User: The target is a DUF2867 domain-containing protein from Betaproteobacteria, paired with a 64-residue minibinder.

Target: MLVERTVFLSCSPQKCFAEVQTPRLLLHIARPLVRFAPIEPKVLPERWEQKEYLVSVRIFGLLPMGRQWVNISGRDRSNEFGRFYVELRDNGRGTLMSKRDHLITIQASGQGCSYSDRVEVRAGLLTPLVWAFAWFFYRHRQRRWEHLVANGFAYGQP

Starting binder: MPKSLSDLMAEMRRRNPGDPEFEEFMAFWSEQVRRFNPANPDYERNLREAGMSDEDDARARRRR

Folding the sequences together gives this model.
């Protein structure tokens, strides 16, 4: 099942792409709904590397939702599109999901950028419920993105 | 007594009294559990409508 949502961010596309490549950004925009904790490696890097990361997932820090592999890669497609156009793909799996294919697209738009989340999820018989959670979660992430940009990327409280 | 999912959700509610973000999530989640219950008369329609974009969903709601 598919979740797709686009938001305008009032920051440069270059800044958006740099920030989305960090675990810090992920942890910030997931709070307080979802908390990720590293399992392997035991410490997340400052920037995502092209390798698999195993994390645990908890809703509101209490409800365990299992483990998830994070597998991130980026592509700069600006020459192909004749404008700033980059992709970040997280193609992982987890305890509840046989597939979680997440594509982030960032492109120049007006005085800022267009940020898009496109997520395909498969979880067998649980697919509709996993989809519904993902729908809510990615809306939450984009609201958190907007607040972060408005606050000048202040990663402190809130 | 072993913790059930229901017990964990009740504990989450007790730890987040009056939190609007938690209450928004709980209201949403309760609706999805009902919506995707196989005993729901609208179950198959609800499956077909799932995965719509926000724009498509807004159009569908206006056509009700």
């Amino acid at each position: 099942m598919l979740v797709e949502r686009t938001v305008f961010l009032s920051c440069s596309p270059q800044k958006c792409f740099a920030e989305v490549q960090t675990p810090r950004l992920l942890l910030h925009i997931a709070r307080p709904l979802v908390r990720f904790a590293p399992i392997e490696p035991k410490v997340l890097p400052e920037r995502w590397e092209q390798k698999e990361y195993l994390v645990s997932v908890r809703i509101f820090g209490l409800l365990p939702m299992g483990r998830q592999w994070v597998n991130i890669s980026g592509r700069d497609r600006s020459n192909e599109f004749g404008r700033f156009y980059v992709e970040l793909r997280d193609n992982g799996r987890g305890t509840l999901m046989s597939k979680r294919d997440h594509l982030i697209t960032i492109q120049a738009s007006g005085q800022g950028c267009s940020y898009s989340d496109r997520v395909e999820v498969r979880a067998g018989l649980l697919t509709p419920l996993v989809w519904a959670f993902a729908w809510f979660f990615y809306r939450h992430r984009q609201r958190r993105w907007e607040h972060l940009v408005a606050n000048g990327f202040a990663y402190g409280q809130p | 007594m072993p913790k059930s999912l229901s017990d964990l959700m009740a504990e989450m509610r007790r730890r987040n009294p009056g939190d609007p973000e938690f209450e928004e999530f709980m209201a949403f989640w309760s609706e999805q559990v009902r919506r995707f219950n196989p005993a729901n008369p609208d179950y198959e329609r609800n499956l077909r409508e799932a995965g719509m974009s926000d724009e498509d969903d807004a159009r569908a709601r206006r056509r009700r």

What is the site like?

Advisor: It is mostly hydrophobic: target P32 and L33, the stretch from I59 to P64, and a helical face from P128 to F136, bordered by R139, H140 and R143. Nothing here is measured; all structures and effects on binding are computed predictions.

User: Binder L8 touches target L63, F25 sits against target L33, I59, F60, F133 and F136, and R35 grazes target W131. What's the verdict on L8W/F25V/R35M?

Advisor: Unfavourable, with far weaker predicted binding and no reliable placement. Shrinking the central F25 may leave a cavity, though the mutations aren't separated.

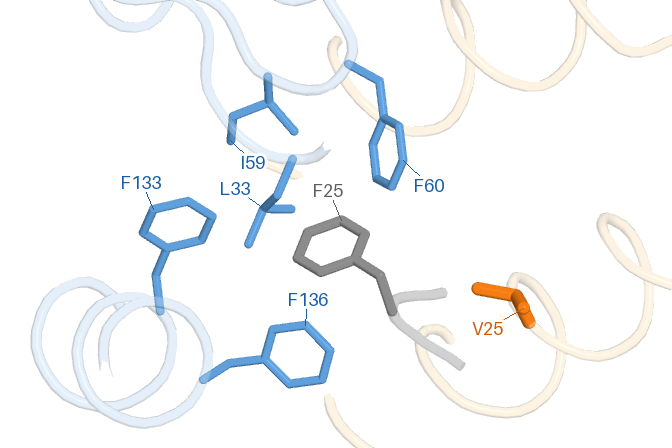
F25V overlaid on the earlier pose, old side chain gray and new orange, with target L33, I59, F60, F133 and F136 blue. The close-ups each come from a single predicted structure, whose polar contacts are dashed; only those that persist from model to model count as bonds in the text.

User: Binder E21 touches target P32 and hydrogen-bonds to H140; F28 meets target A132, W135 and F136. Following E21D/F28E, how does the mutant compare with the running best, still the start?

Advisor: It is predicted to bind far worse, without a dependable pose. Placing a charge against that aromatic patch is probably costly.

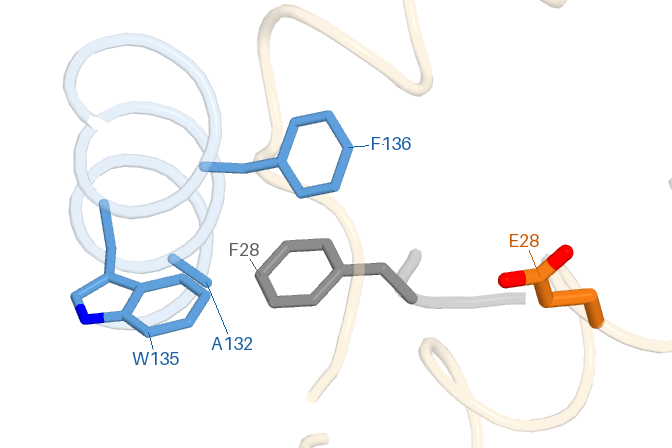
F28E overlaid on the earlier pose, beside target A132, W135 and F136.

User: Binder loop residue G51 brushes target M1. Does G51F weaken or strengthen the association?

Advisor: It greatly weakens the predicted association, leaving the placement uncertain. The loop may need glycine's flexibility or lack room for a ring.

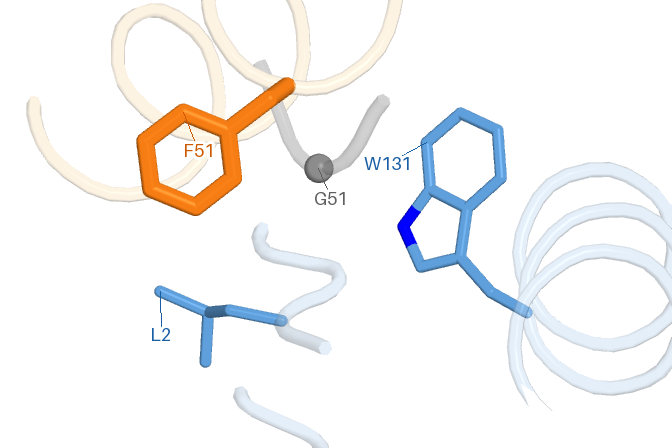
G51F overlaid on the earlier pose, near target L2 and W131.

User: N16, in binder helix 1, has no lasting target contact. Should N16F be considered a gain-of-binding mutant?

Advisor: Yes, it gains predicted binding and becomes the running best. F16 reaches target F60, plausibly burying more aromatic surface, and binder E11 now meets target L62.

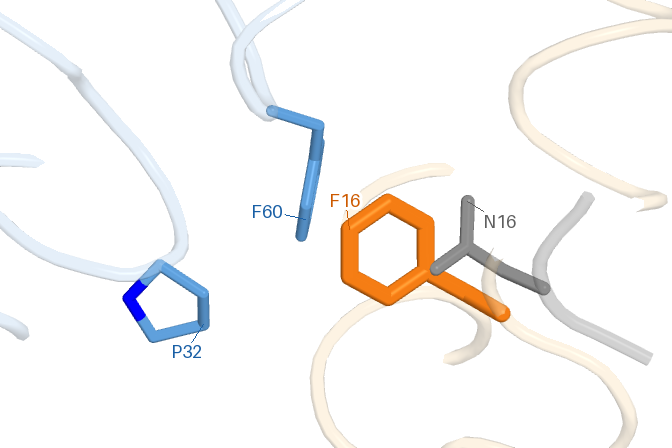
N16F with target P32 and F60.

User: Binder E21 rests on target P32. Would E21D alone likely compromise the hold?

Advisor: Unlikely; the predicted hold stays about the same, so E21 remains. Aspartate still reaches P32, which points to F28E as the likelier problem in the earlier pair.

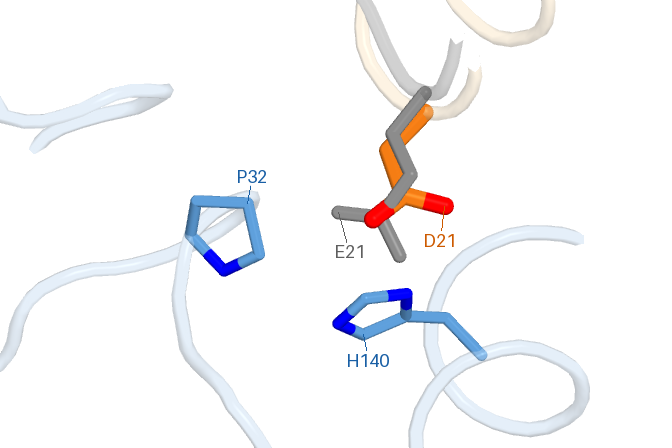
E21D with target P32 and H140.

User: Binder E11 touches target L62, E24 contacts target F136 and salt-bridges R139 and R143, and D54 has no steady partner. Would E11F/E24K/D54R hurt the grip?

Advisor: Yes, predicted binding weakens drastically, and no clear pose emerges. Lysine facing two arginines suggests repulsion, although the other mutations may contribute.

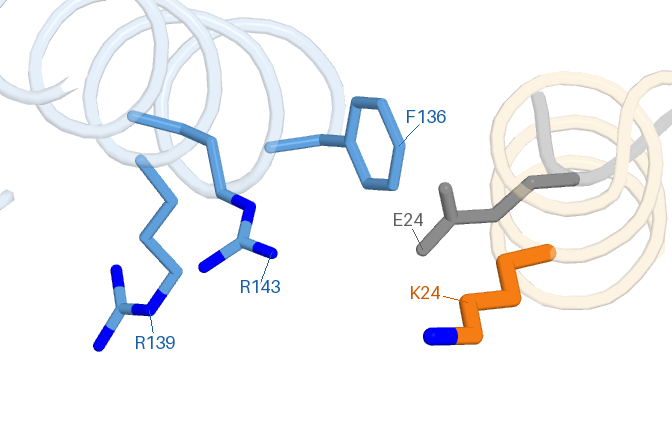
E24K with target F136, R139 and R143.

User: Binder F22 leans on target F60. What's the verdict on F22N?

Advisor: Unfavourable, with much weaker predicted binding. N22 hardly reaches F60, and despite some gains elsewhere, binder M12, E21 and F25 lose target L62, P32 and I59, respectively. The ring probably braces the surrounding packing.

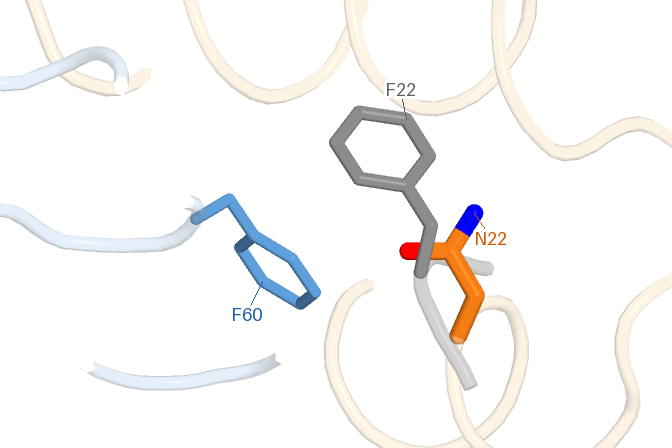
F22N with target F60.

User: Binder E24 pairs with the target arginines, and F25 fills the hydrophobic centre; both touch target F136. Following E24L/F25A, how does binding compare?

Advisor: It is predicted to be far worse than the running best, with no trustworthy placement. Losing the charge, the ring or both could explain it.

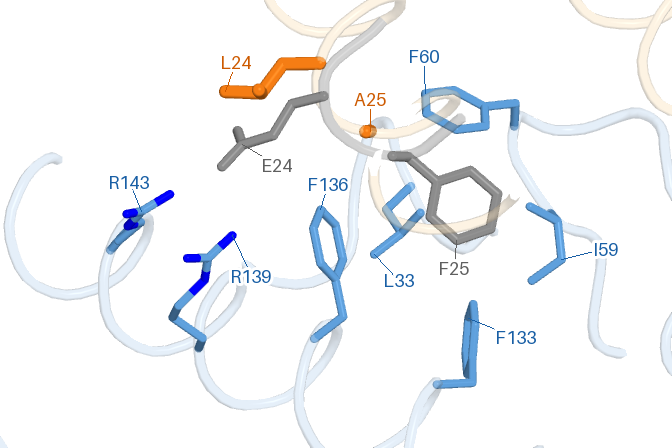
E24L/F25A overlaid on the earlier pose, with target F60, F133, F136, R139 and R143.

User: Binder R15 touches target L62, F28 covers target A132, W135 and F136, and D54 lacks steady contact. Does R15K/F28L/D54V weaken or strengthen the association?

Advisor: Neither, by prediction, so the running best stands. The pose changes, with K15 on target F60, L28 on target W131 and W135, and V54 unengaged. Leucine may preserve enough hydrophobic contact.

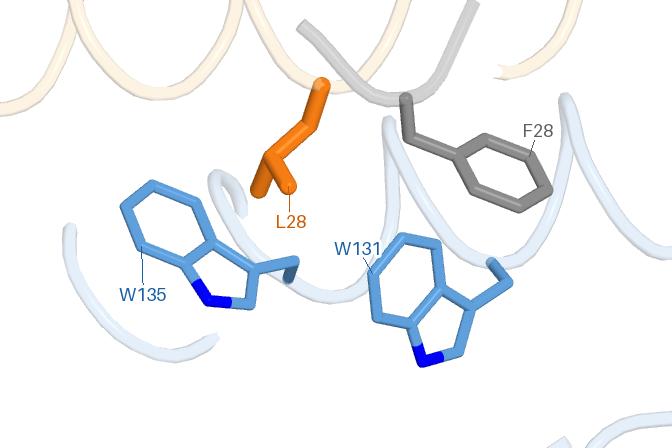
F28L with target W131 and W135, the old binder overlaid on the new pose.

User: Binder F36 lies against target P128 and L129. Is F36V a gain-of-binding mutant?

Advisor: No, it loses much of its predicted binding. V36 keeps only L129, and binder E21 leaves target P32. Valine seems too short to span this patch.

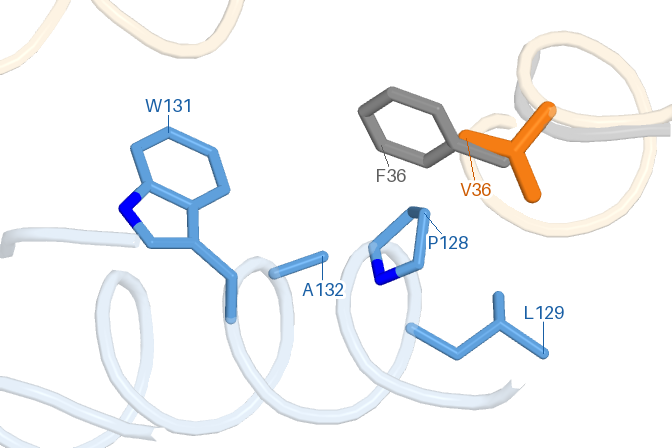
F36V with target P128, L129, W131 and A132.

User: Would E21S, at the binder position touching target P32, likely compromise the hold?

Advisor: Yes, severely in the prediction, and the pose becomes uncertain. Serine may offer too little side chain to pack there, where aspartate suffices.

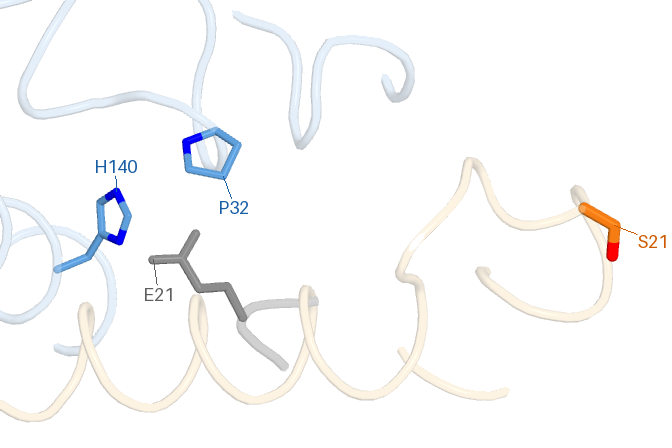
E21S overlaid on the earlier pose, near target P32 and H140.

User: Would E21V, at that same contact with target P32, hurt the grip?

Advisor: No, it improves the predicted grip and is carried forward. V21 touches target P32, F60 and H140, suggesting that a branched hydrophobe suits this corner. Binder W29 gains target A132, while F25 loses target I59.

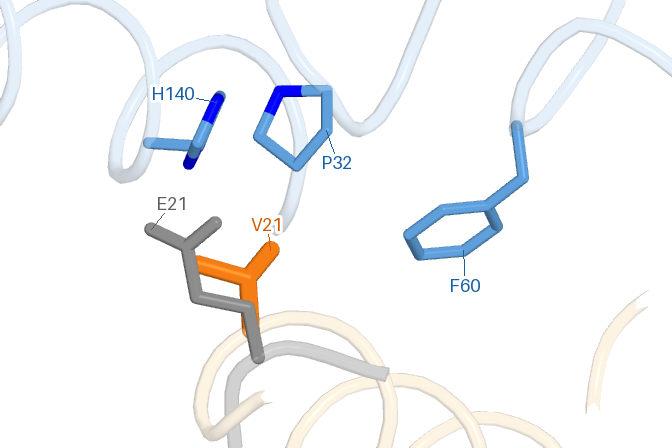
E21V with target P32, F60 and H140.

User: Binder R15 meets target L62, while M52 and R59 have no stable contacts. Following R15K/M52A/R59I, how does the mutant compare?

Advisor: It is predicted to bind comparably and isn't kept. K15 only skims L62, and the other two remain unengaged, so the R15 contact appears dispensable.

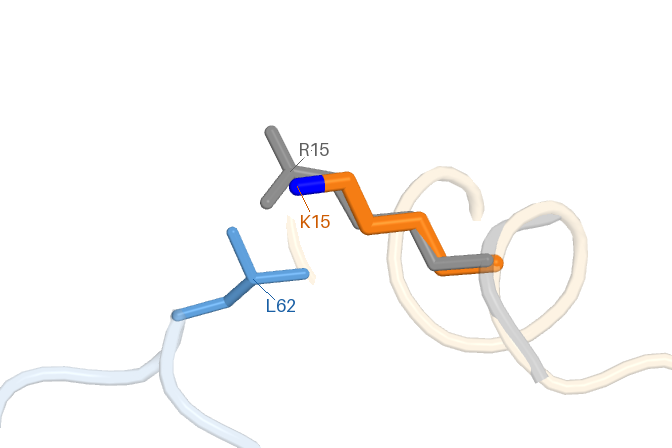
R15K with target L62.

User: Binder L8 touches target L63, and loop residue P17 has no regular partner. Does L8Y/P17G weaken or strengthen the association?

Advisor: It strengthens the modelled association and becomes the running best. Y8 spans target L62, L63 and P64, G17 stays unengaged, and binder W29 loses target A132. The broader ring may help, but so may a freer loop.

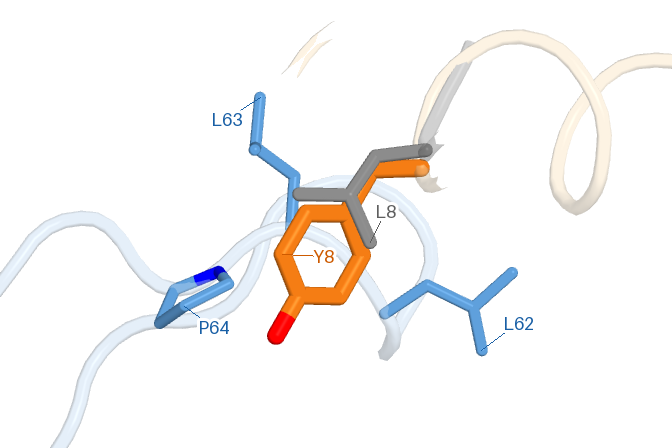
L8Y with target L62, L63 and P64.

User: Binder M12 touches target F60 and L62, F16 shares F60, and A27 lacks steady contact. Should M12L/F16N/A27R count as gaining binding?

Advisor: No, it loses predicted binding. L12 and N16 keep the same partners, R27 finds none, and binder W29 regains target A132, so contacts alone don't explain it. Undoing the helpful N16F is a plausible cause.

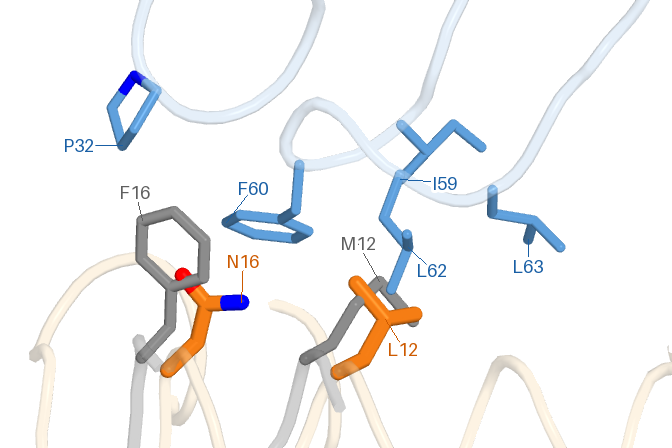
M12L/F16N with target P32, I59, F60, L62 and L63.

User: Binder Y8 covers target L62 to P64, and E24 engages target F136, R139 and R143. Would Y8H/E24D likely compromise the hold?

Advisor: Unlikely; the expected hold is similar, and the running best stays. H8 loses only L62, while D24 retains F136 and both salt bridges. Charge seems to matter more than length at position 24.

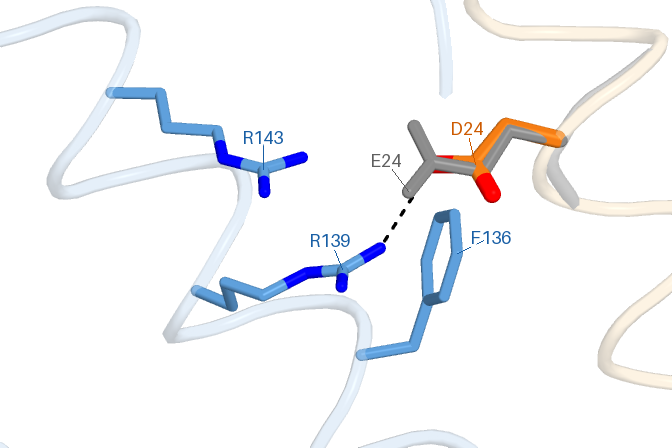
E24D with target F136, R139 and R143.

User: D56, D57 and R63, in binder helix 4, make no persistent target contacts. Would D56G/D57V/R63A hurt the grip?

Advisor: No, the predicted grip improves, making this the running best. A63 meets target L125 and binder M52 gains target P128, while G56 and V57 stay unengaged. This end may settle closer, though no single mutation can be credited.

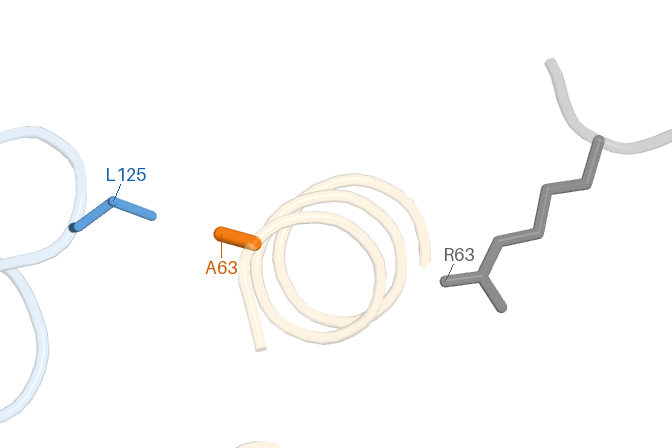
R63A with target L125, the old binder overlaid on the new pose.

User: Binder F36 now touches target P128, L129 and W131. What's the verdict on F36V in this background?

Advisor: Unfavourable, with far weaker predicted binding. Again valine holds only L129, supporting the idea that this position needs the ring's reach.

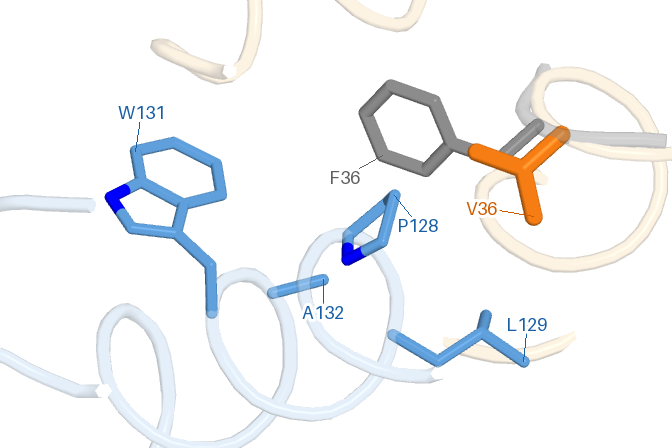
F36V beside target P128, L129, W131 and A132.

User: Binder L5 touches target L63, and F25 nestles among target L33, F60, F133 and F136. Following L5M/F25Q, how does the mutant compare?

Advisor: It is predicted to bind far worse than the running best. Q25 keeps only F136, M5 shifts to target F60 and F133, and binder M12 loses target I59. A polar amide probably suits this greasy centre poorly, though L5M may contribute.

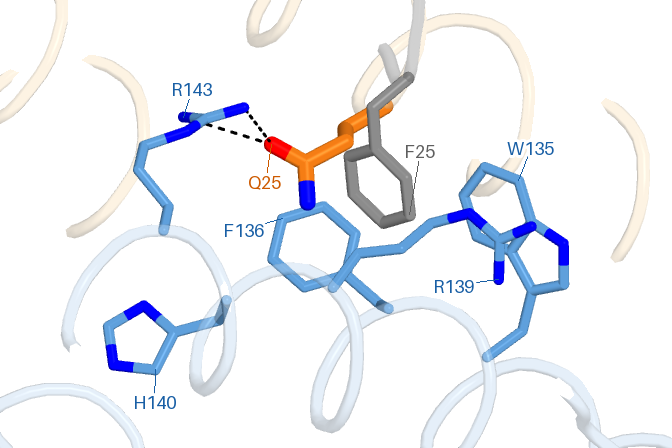
F25Q with target W135, F136, R139, H140 and R143, the old binder overlaid on the new pose.

User: Which design ranks highest overall?

Advisor: The one carrying L8Y/N16F/P17G/E21V/D56G/D57V/R63A, predicted to bind far better than the start, with a confidently modelled interface.

Its sequence: MPKSLSDYMAEMRRRFGGDPVFEEFMAFWSEQVRRFNPANPDYERNLREAGMSDEGVARARRAR

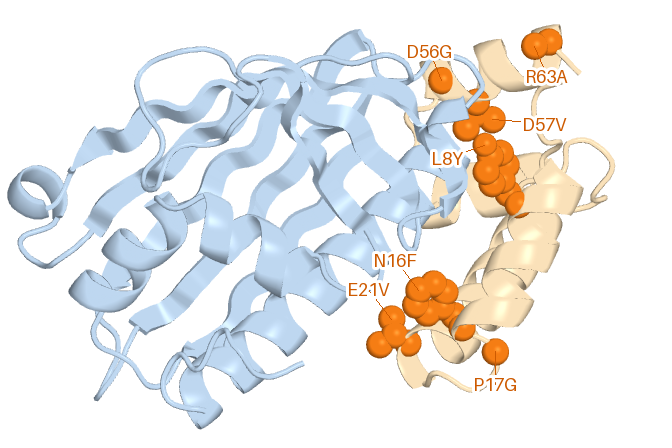
The whole final complex, target pale blue and binder pale orange, with side chains that differ from the start as orange spheres.

User: What does this target want from a binder?

Advisor: The predictions favour a broad hydrophobic face on binder helix 2: F22 against target F60, F25 among the central phenylalanines, F28 and W29 along the target helix, and F36 reaching target P128 and L129. Leucine appears tolerable at binder position 28.

Around that core, they favour phenylalanine at binder position 16, valine at 21, an acid at 24 facing target R139 and R143, and possibly a ring at 8 over target L63 and P64.

They disfavour asparagine at binder position 22, valine at 36, serine at 21 and phenylalanine at 51. Small or polar residues at 25, an acid at 28 and loss of the acid at 24 also look costly, though that evidence comes only from combined mutations.